# Minibinder mutations against molybdopterin-guanine dinucleotide biosynthesis protein B

The target is bacterial molybdopterin-guanine dinucleotide biosynthesis protein B.

Target sequence: MAKKAIPVIAIVGRSKVGKTTLIEKLIPLFTRKGFKVATIKHHLHDFDIDYPGKDSFRHKQAGAKLTMIVSPRKIGFVENLEEEIGIEEICNRYLYNIDIVIAEGFKRASIPKIEVFQKRAGNLPVCNNDKQLIAIVTDDTIDMPVPLFKTRDIDGIAEFIMEKFF

Starting binder, the first reference: ISDAEKRRMLAEVAALFGELGNERLQEGFLDLAEAEDIQVVRRYSEKDLRFLVRFARRRARRQRAAARR

Predicted structure:
Amino acid sequence: MAKKAIPVIAIVGRSKVGKTTLIEKLIPLFTRKGFKVATIKHHLHDFDIDYPGKDSFRHKQAGAKLTMIVSPRKIGFVENLEEEIGIEEICNRYLYNIDIVIAEGFKRASIPKIEVFQKRAGNLPVCNNDKQLIAIVTDDTIDMPVPLFKTRDIDGIAEFIMEKFF
Amino acid sequence: ISDAEKRRMLAEVAALFGELGNERLQEGFLDLAEAEDIQVVRRYSEKDLRFLVRFARRRARRQRAAARR
């Protein structure tokens, strides 16, 4: 039986423009209202979630494809991928009981995007020609055919997301 | 507002998302409205609950109006 797809929205922008800060402020506005939020961050380079000497690191180093750490209140895992998978496949494989996904990055993915823009980081938005750009968060002046929000208008941004996707 | 009123508001939000065809949100809010642990309900502020109810009612009215076209 087909299920309604979980809304996925990307927060994009150049390095150090405040993407993570915006996401940190958005999450409680959704969770406080009872929406279950997942986040996905796009890293361009390899990464480690664990440290050398942890049992999970040793299992992974020994060649485990998937290593899990489970406690009464948390589950964490690391899976080695043979090839990059798209955000839709990530959501289908791993996300259950989630009402909205906020992705950090994924500017090339075919999903709706909100860009955090600062003129000091570049003259044009990274999504300047992207038809899936739906809003810009900026304190600068810019002429774009999408809604603009000031960086401090976290409530307005959250309500825009709710109106668009719920 | 009382705990009982908070539960009624959450149940109304659940019903409205069901009308909108969002079974996931319907089930989620119904579980909250029926939670045995009262602290689950008490964590909601009156402001957030009133916003949710107004939002869901507006969405449902918009959908009903669109269906009549």

Every structure, gain, loss and tie described here is computed rather than measured.

## R24→N/F51→A

What should R24→N/F51→A do to target engagement? It is predicted to weaken it greatly, so the reference stays.

Binder R24, in helix 2, hydrogen-bonds to the backbone of target K4 and rests against I6. Binder F51, in helix 4, lies against target K33, E159 and M162. Both replacements are shorter, and the candidate cannot be placed reliably on the target. Either loss could be responsible.

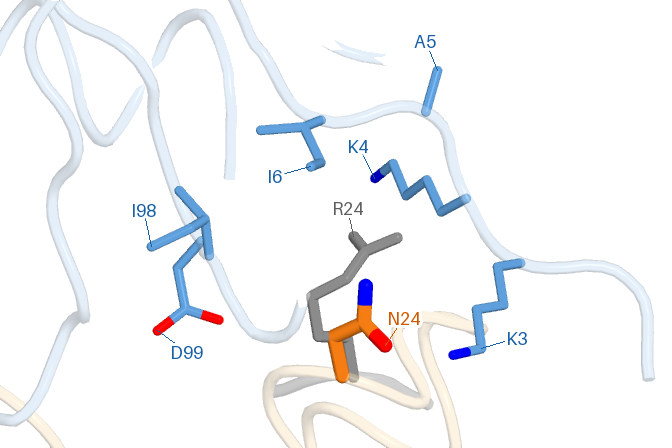
R24→N near target K3, K4, A5, I6, I98 and D99, with the old side chain gray, the new one orange and target residues blue. Here and below, any dashes link polar atoms that lie close in one sampled model; the text counts only contacts that most of the models share.

## L52→F

Suppose we need a binder at least as good as the reference: does L52→F clear that bar? No, it is predicted to fall far short and is dropped.

Binder L52, in helix 4, nestles against target K33 and F35. Phenylalanine is also hydrophobic, yet it yields no dependable complex. The space may be too tight for a rigid ring.

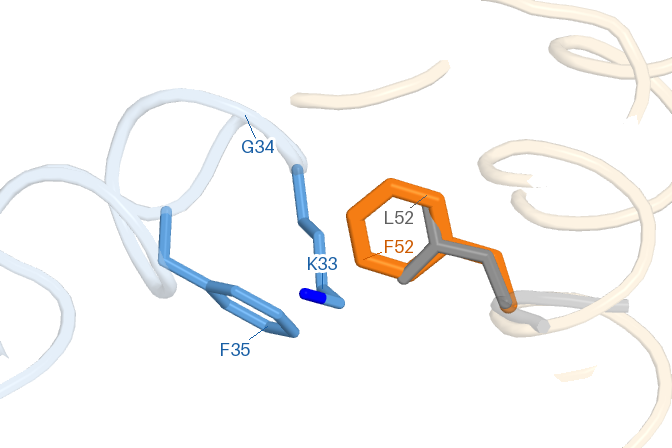
L52→F, overlaid on the reference pose, beside target K33, G34 and F35.

## F17→M/R59→V

Is F17→M/R59→V predicted to make a better binder? No, a much worse one, and neither mutation is kept.

Binder F17, in helix 1, contacts target F35, while binder R59, in helix 4, hydrogen-bonds to the backbone of target F166. Methionine gives up the aromatic ring, and valine's side chain cannot donate a hydrogen bond. The candidate's position is uncertain, and the two effects cannot be separated.

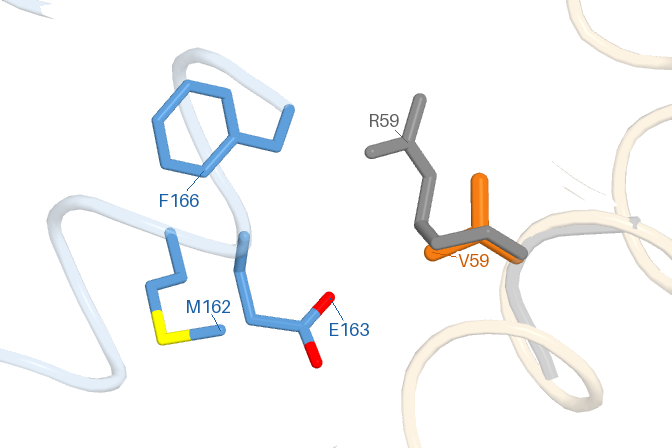
R59→V, overlaid on the reference pose, near target M162, E163 and F166.

## R58→I/R59→Y

Is the expected effect of R58→I/R59→Y on affinity positive, negative or null? Strongly negative, leaving the reference unchanged.

Binder R58, in helix 4, forms a salt bridge with target E163, next to binder R59's bond to target F166. With both arginines replaced, no convincing binding mode emerges. Losing two flexible, positive side chains beside an acidic residue is a plausible cause.

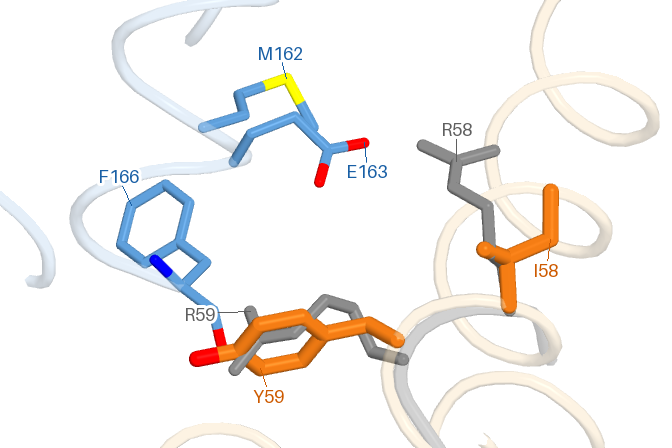
R58→I/R59→Y, overlaid on the reference pose, near target M162, E163 and F166.

## R24→K

What consequence would you predict for engagement from R24→K? Probably weaker engagement, so arginine is retained.

Lysine preserves the charge, but the model no longer settles on a placement. Charge alone therefore seems insufficient. Arginine's longer reach and branched hydrogen-bonding tip may be what lets it meet both target I6 and the K4 backbone.

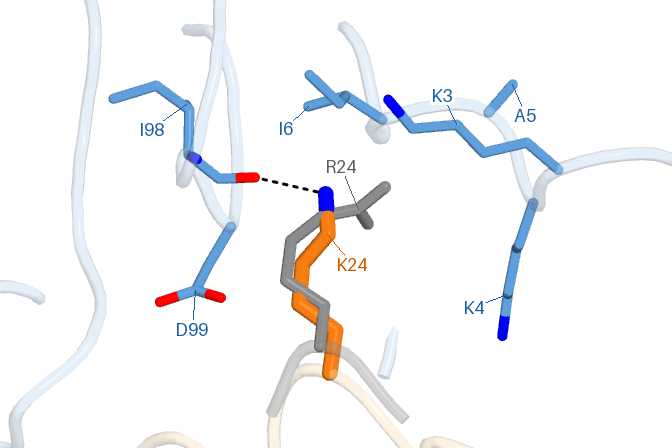
R24→K near target K3, K4, A5, I6, I98 and D99.

## F29→V/Y44→E

Does F29→V/Y44→E at least equal the reference? No, it falls short in the prediction and is set aside.

Binder F29, in helix 2, covers target G34 and F35, and binder Y44, in a loop, covers target K33 and G34. Glycine leaves its backbone accessible, which can suit flat rings. Removing both rings probably uncovers this patch, although the new contacts cannot be assigned.

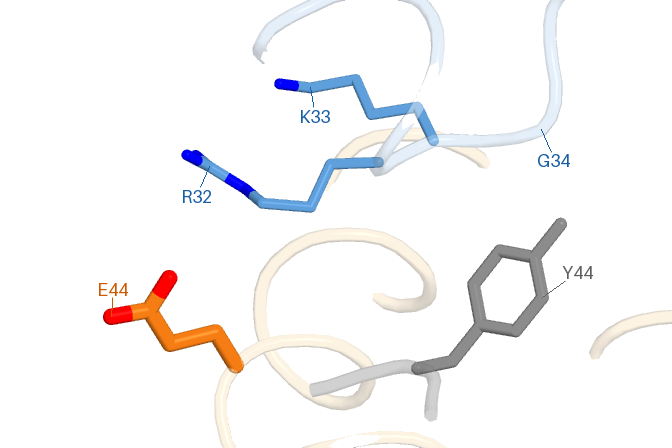
Y44→E, overlaid on the reference pose, beside target R32, K33 and G34.

## R62→V

Is the R62→V candidate predicted to be the better binder? No, it is predicted comparable, and the reference stands.

Binder R62, in helix 4, makes a salt bridge with target E163, whereas valine makes no lasting contact. The bridge appears dispensable, perhaps because binder R58 pairs with the same glutamate.

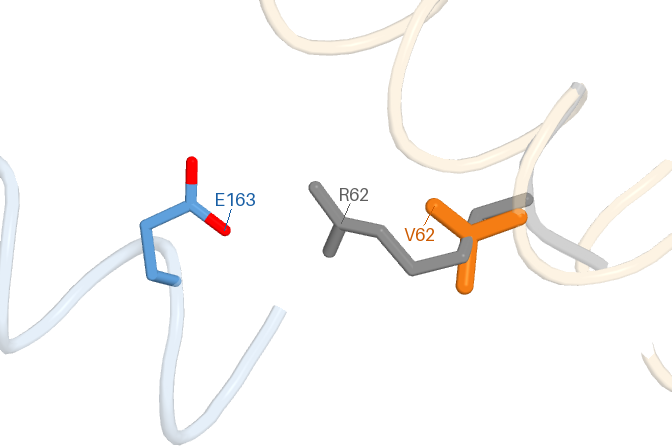
R62→V near target E163.

## L32→Y

Does L32→Y have a positive, negative or null effect on predicted affinity? A strongly positive one, and this candidate becomes the reference.

Binder L32, in helix 2, only grazes target G34. Tyrosine lies against that glycine, hydrogen-bonds to its backbone and also bonds to target K36. A longer side chain with a polar tip apparently turns a marginal position into an anchor.

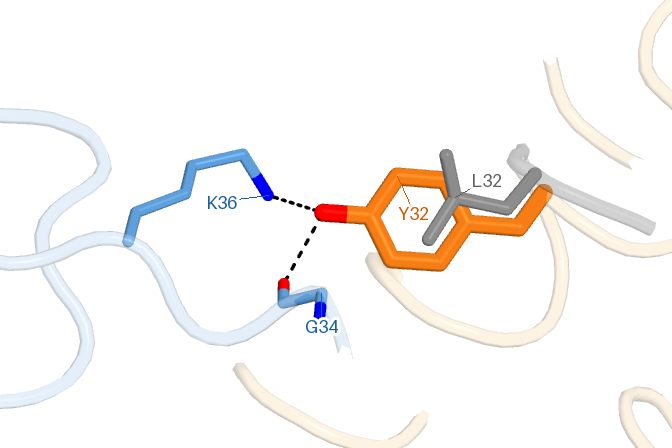
Binder L32→Y beside target G34 and K36.

## Y44→F

How is engagement likely to respond to Y44→F? It is predicted to strengthen, so F44 joins Y32 in the reference.

With Y32 present, binder Y44 touches target K33 and hydrogen-bonds to its backbone. Phenylalanine loses that bond but sits against both K33 and G34. The fit of the ring seems to matter more here than the hydroxyl.

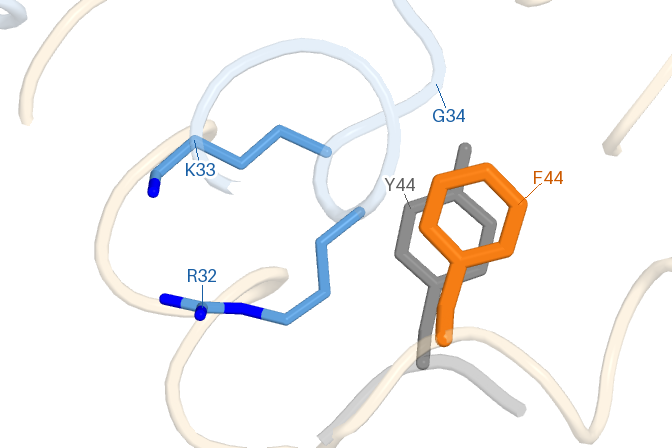
Y44→F beside target R32, K33 and G34.

## F17→H/R62→M

Does F17→H/R62→M meet the standard of this reference? No, its predicted binding is weaker, and it is not kept.

Binder H17 fails to maintain phenylalanine's contact with target F35, and binder M62 loses the bridge to target E163. Binder R59's bond to the target F166 backbone also disappears. Since valine is tolerated at position 62, suspicion falls on the more polar histidine, though it is not tested alone.

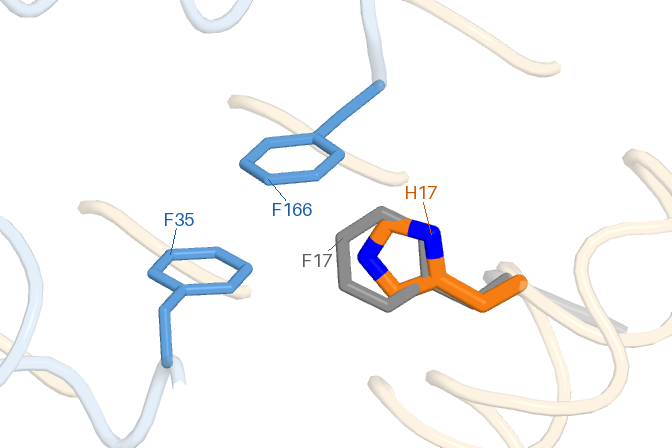
F17→H near target F35 and F166.

## D48→S/R58→E

Is D48→S/R58→E predicted to outperform the reference? No, it is predicted far worse and is discarded.

Binder D48, in helix 4, forms salt bridges with target R32 and K33, while binder R58 pairs with target E163. Serine removes one charge, and glutamate reverses the other. The complex becomes uncertain, consistent with spoiled charge pairing at either site or both.

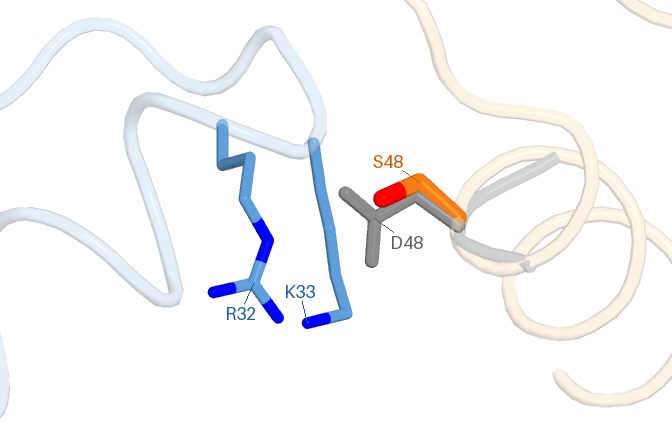
D48→S, overlaid on the reference pose, beside target R32 and K33.

## L30→R/R59→K

Is the computed effect of L30→R/R59→K on affinity positive, negative or null? Positive, and both mutations enter the reference.

Binder position 30, in helix 2, has no persistent target contact before or after. At position 59, arginine's bond to the target F166 backbone gives way to a lysine bond to the E163 backbone, with packing against both residues. That closer fit could explain the gain, but an indirect contribution from R30 remains possible.

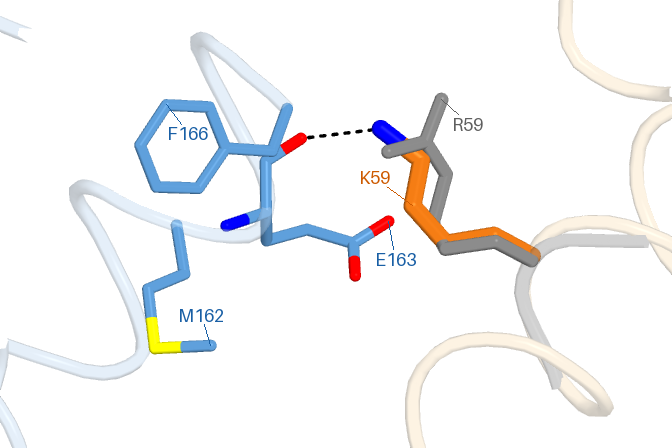
R59→K near target M162, E163 and F166.

## K59→N

What would you expect K59→N to do to engagement? The prediction is weaker engagement, so lysine stays.

Asparagine merely brushes target E163 and F166, losing lysine's backbone bond and packing. It is probably too short, and the missing positive charge may also count.

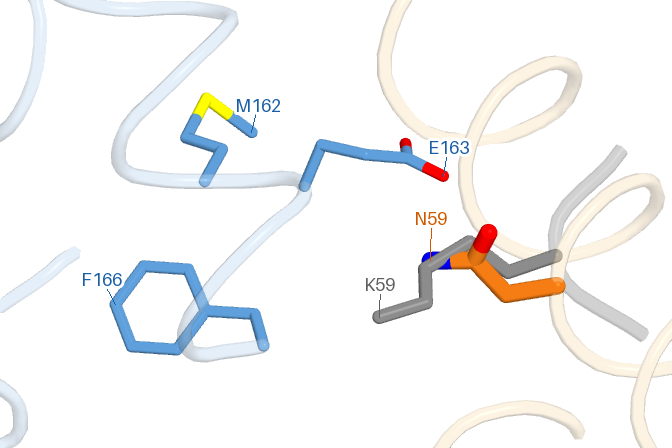
K59→N near target M162, E163 and F166.

## Q26→E/E27→R

Is Q26→E/E27→R at least as good as the reference? Yes, it is predicted to roughly match it, though it does not replace it.

Neither of these binder helix 2 positions holds a contact with the target in either design, which may explain why their charges matter so little.

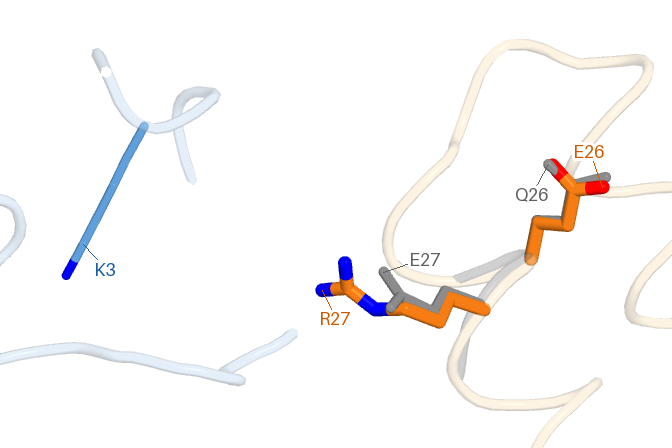
Q26→E/E27→R, shown with target K3.

## G21→Y/D48→W

Is G21→Y/D48→W predicted to be the better binder? No, it is predicted much worse, and the reference holds.

Binder G21, in a loop, just reaches target K4, and binder D48 bridges target R32 and K33. The candidate has no trustworthy placement. Tyrosine may strain the loop, while tryptophan removes the negative charge and may crowd the interface.

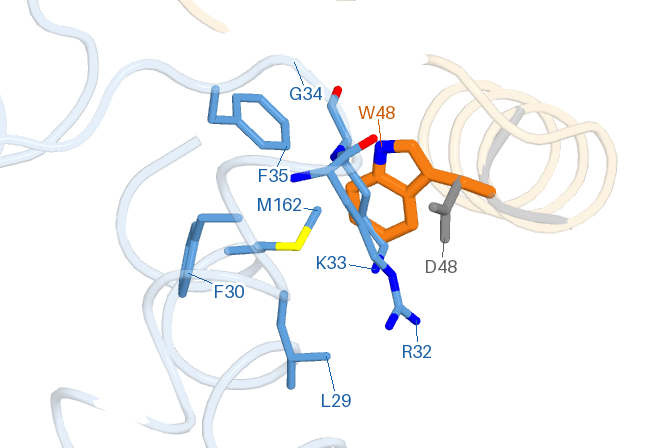
D48→W, overlaid on the reference pose, among target residues including R32, K33, G34, F35 and M162.

## E27→K/F44→L

Is the modelled affinity change from E27→K/F44→L positive, negative or null? Sharply negative, so neither mutation is carried forward.

Binder E27 has no regular partner on the target, whereas binder F44 covers target K33 and G34. The new contacts are unresolved. Because a positive charge at 27 is tolerated in Q26→E/E27→R, losing the ring is the likelier cause, though this pair does not isolate it.

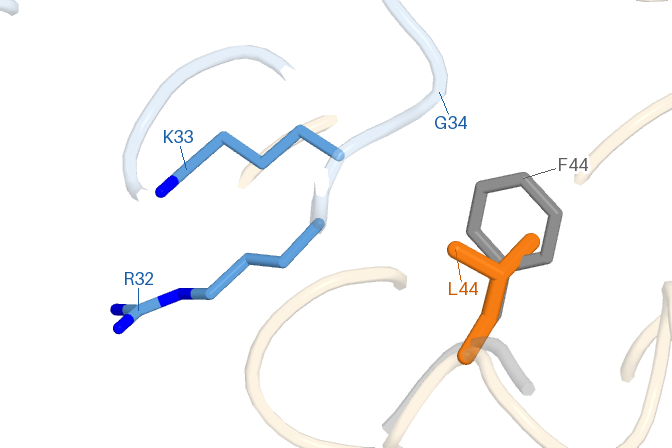
F44→L, overlaid on the reference pose, beside target R32, K33 and G34.

## L30→R/L32→Y/Y44→F/R59→K

The best design overall carries these four mutations. It is predicted to bind far better than the start, with a confidently modelled interface.

Final sequence: ISDAEKRRMLAEVAALFGELGNERLQEGFRDYAEAEDIQVVRRFSEKDLRFLVRFARRKARRQRAAARR

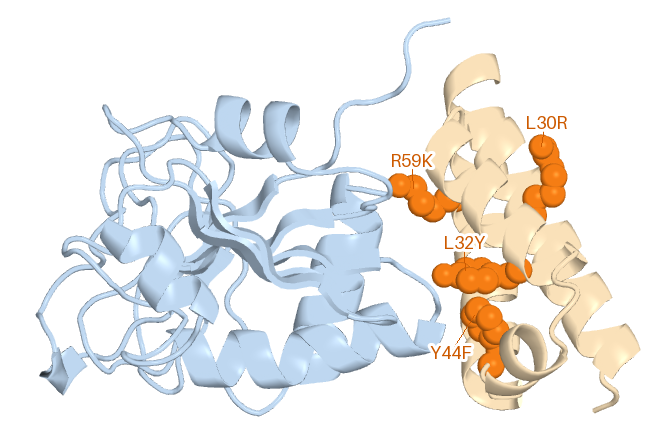
The final complex, with the target pale blue, the binder pale orange and side chains that differ from the start as orange spheres.

The predictions favor surrounding target K33, G34 and F35 with binder rings: phenylalanine at 17, 29 and 44, and tyrosine at 32, where it can bond to the target G34 backbone and K36. Binder L25 and L52 also contact target F35, while binder F51 and F55 extend the nonpolar surface over target M162 and F166. L25 and F55 are never varied, and 17, 29 and 51 change only in pairs, so those preferences are less certain.

Around this core, the models prefer arginine at binder 24 for the target K4 backbone, aspartate at 48 for target R32 and K33, and long positive side chains at 58 and 59 for target E163. The evidence for 48 and 58 also comes from pairs. Binder positions 26, 27 and 62 appear more forgiving. The predictions argue against removing interface rings, disrupting the charge pairs at 48 and 58, shortening 24, putting a short side chain at 59, or enlarging L52 to phenylalanine.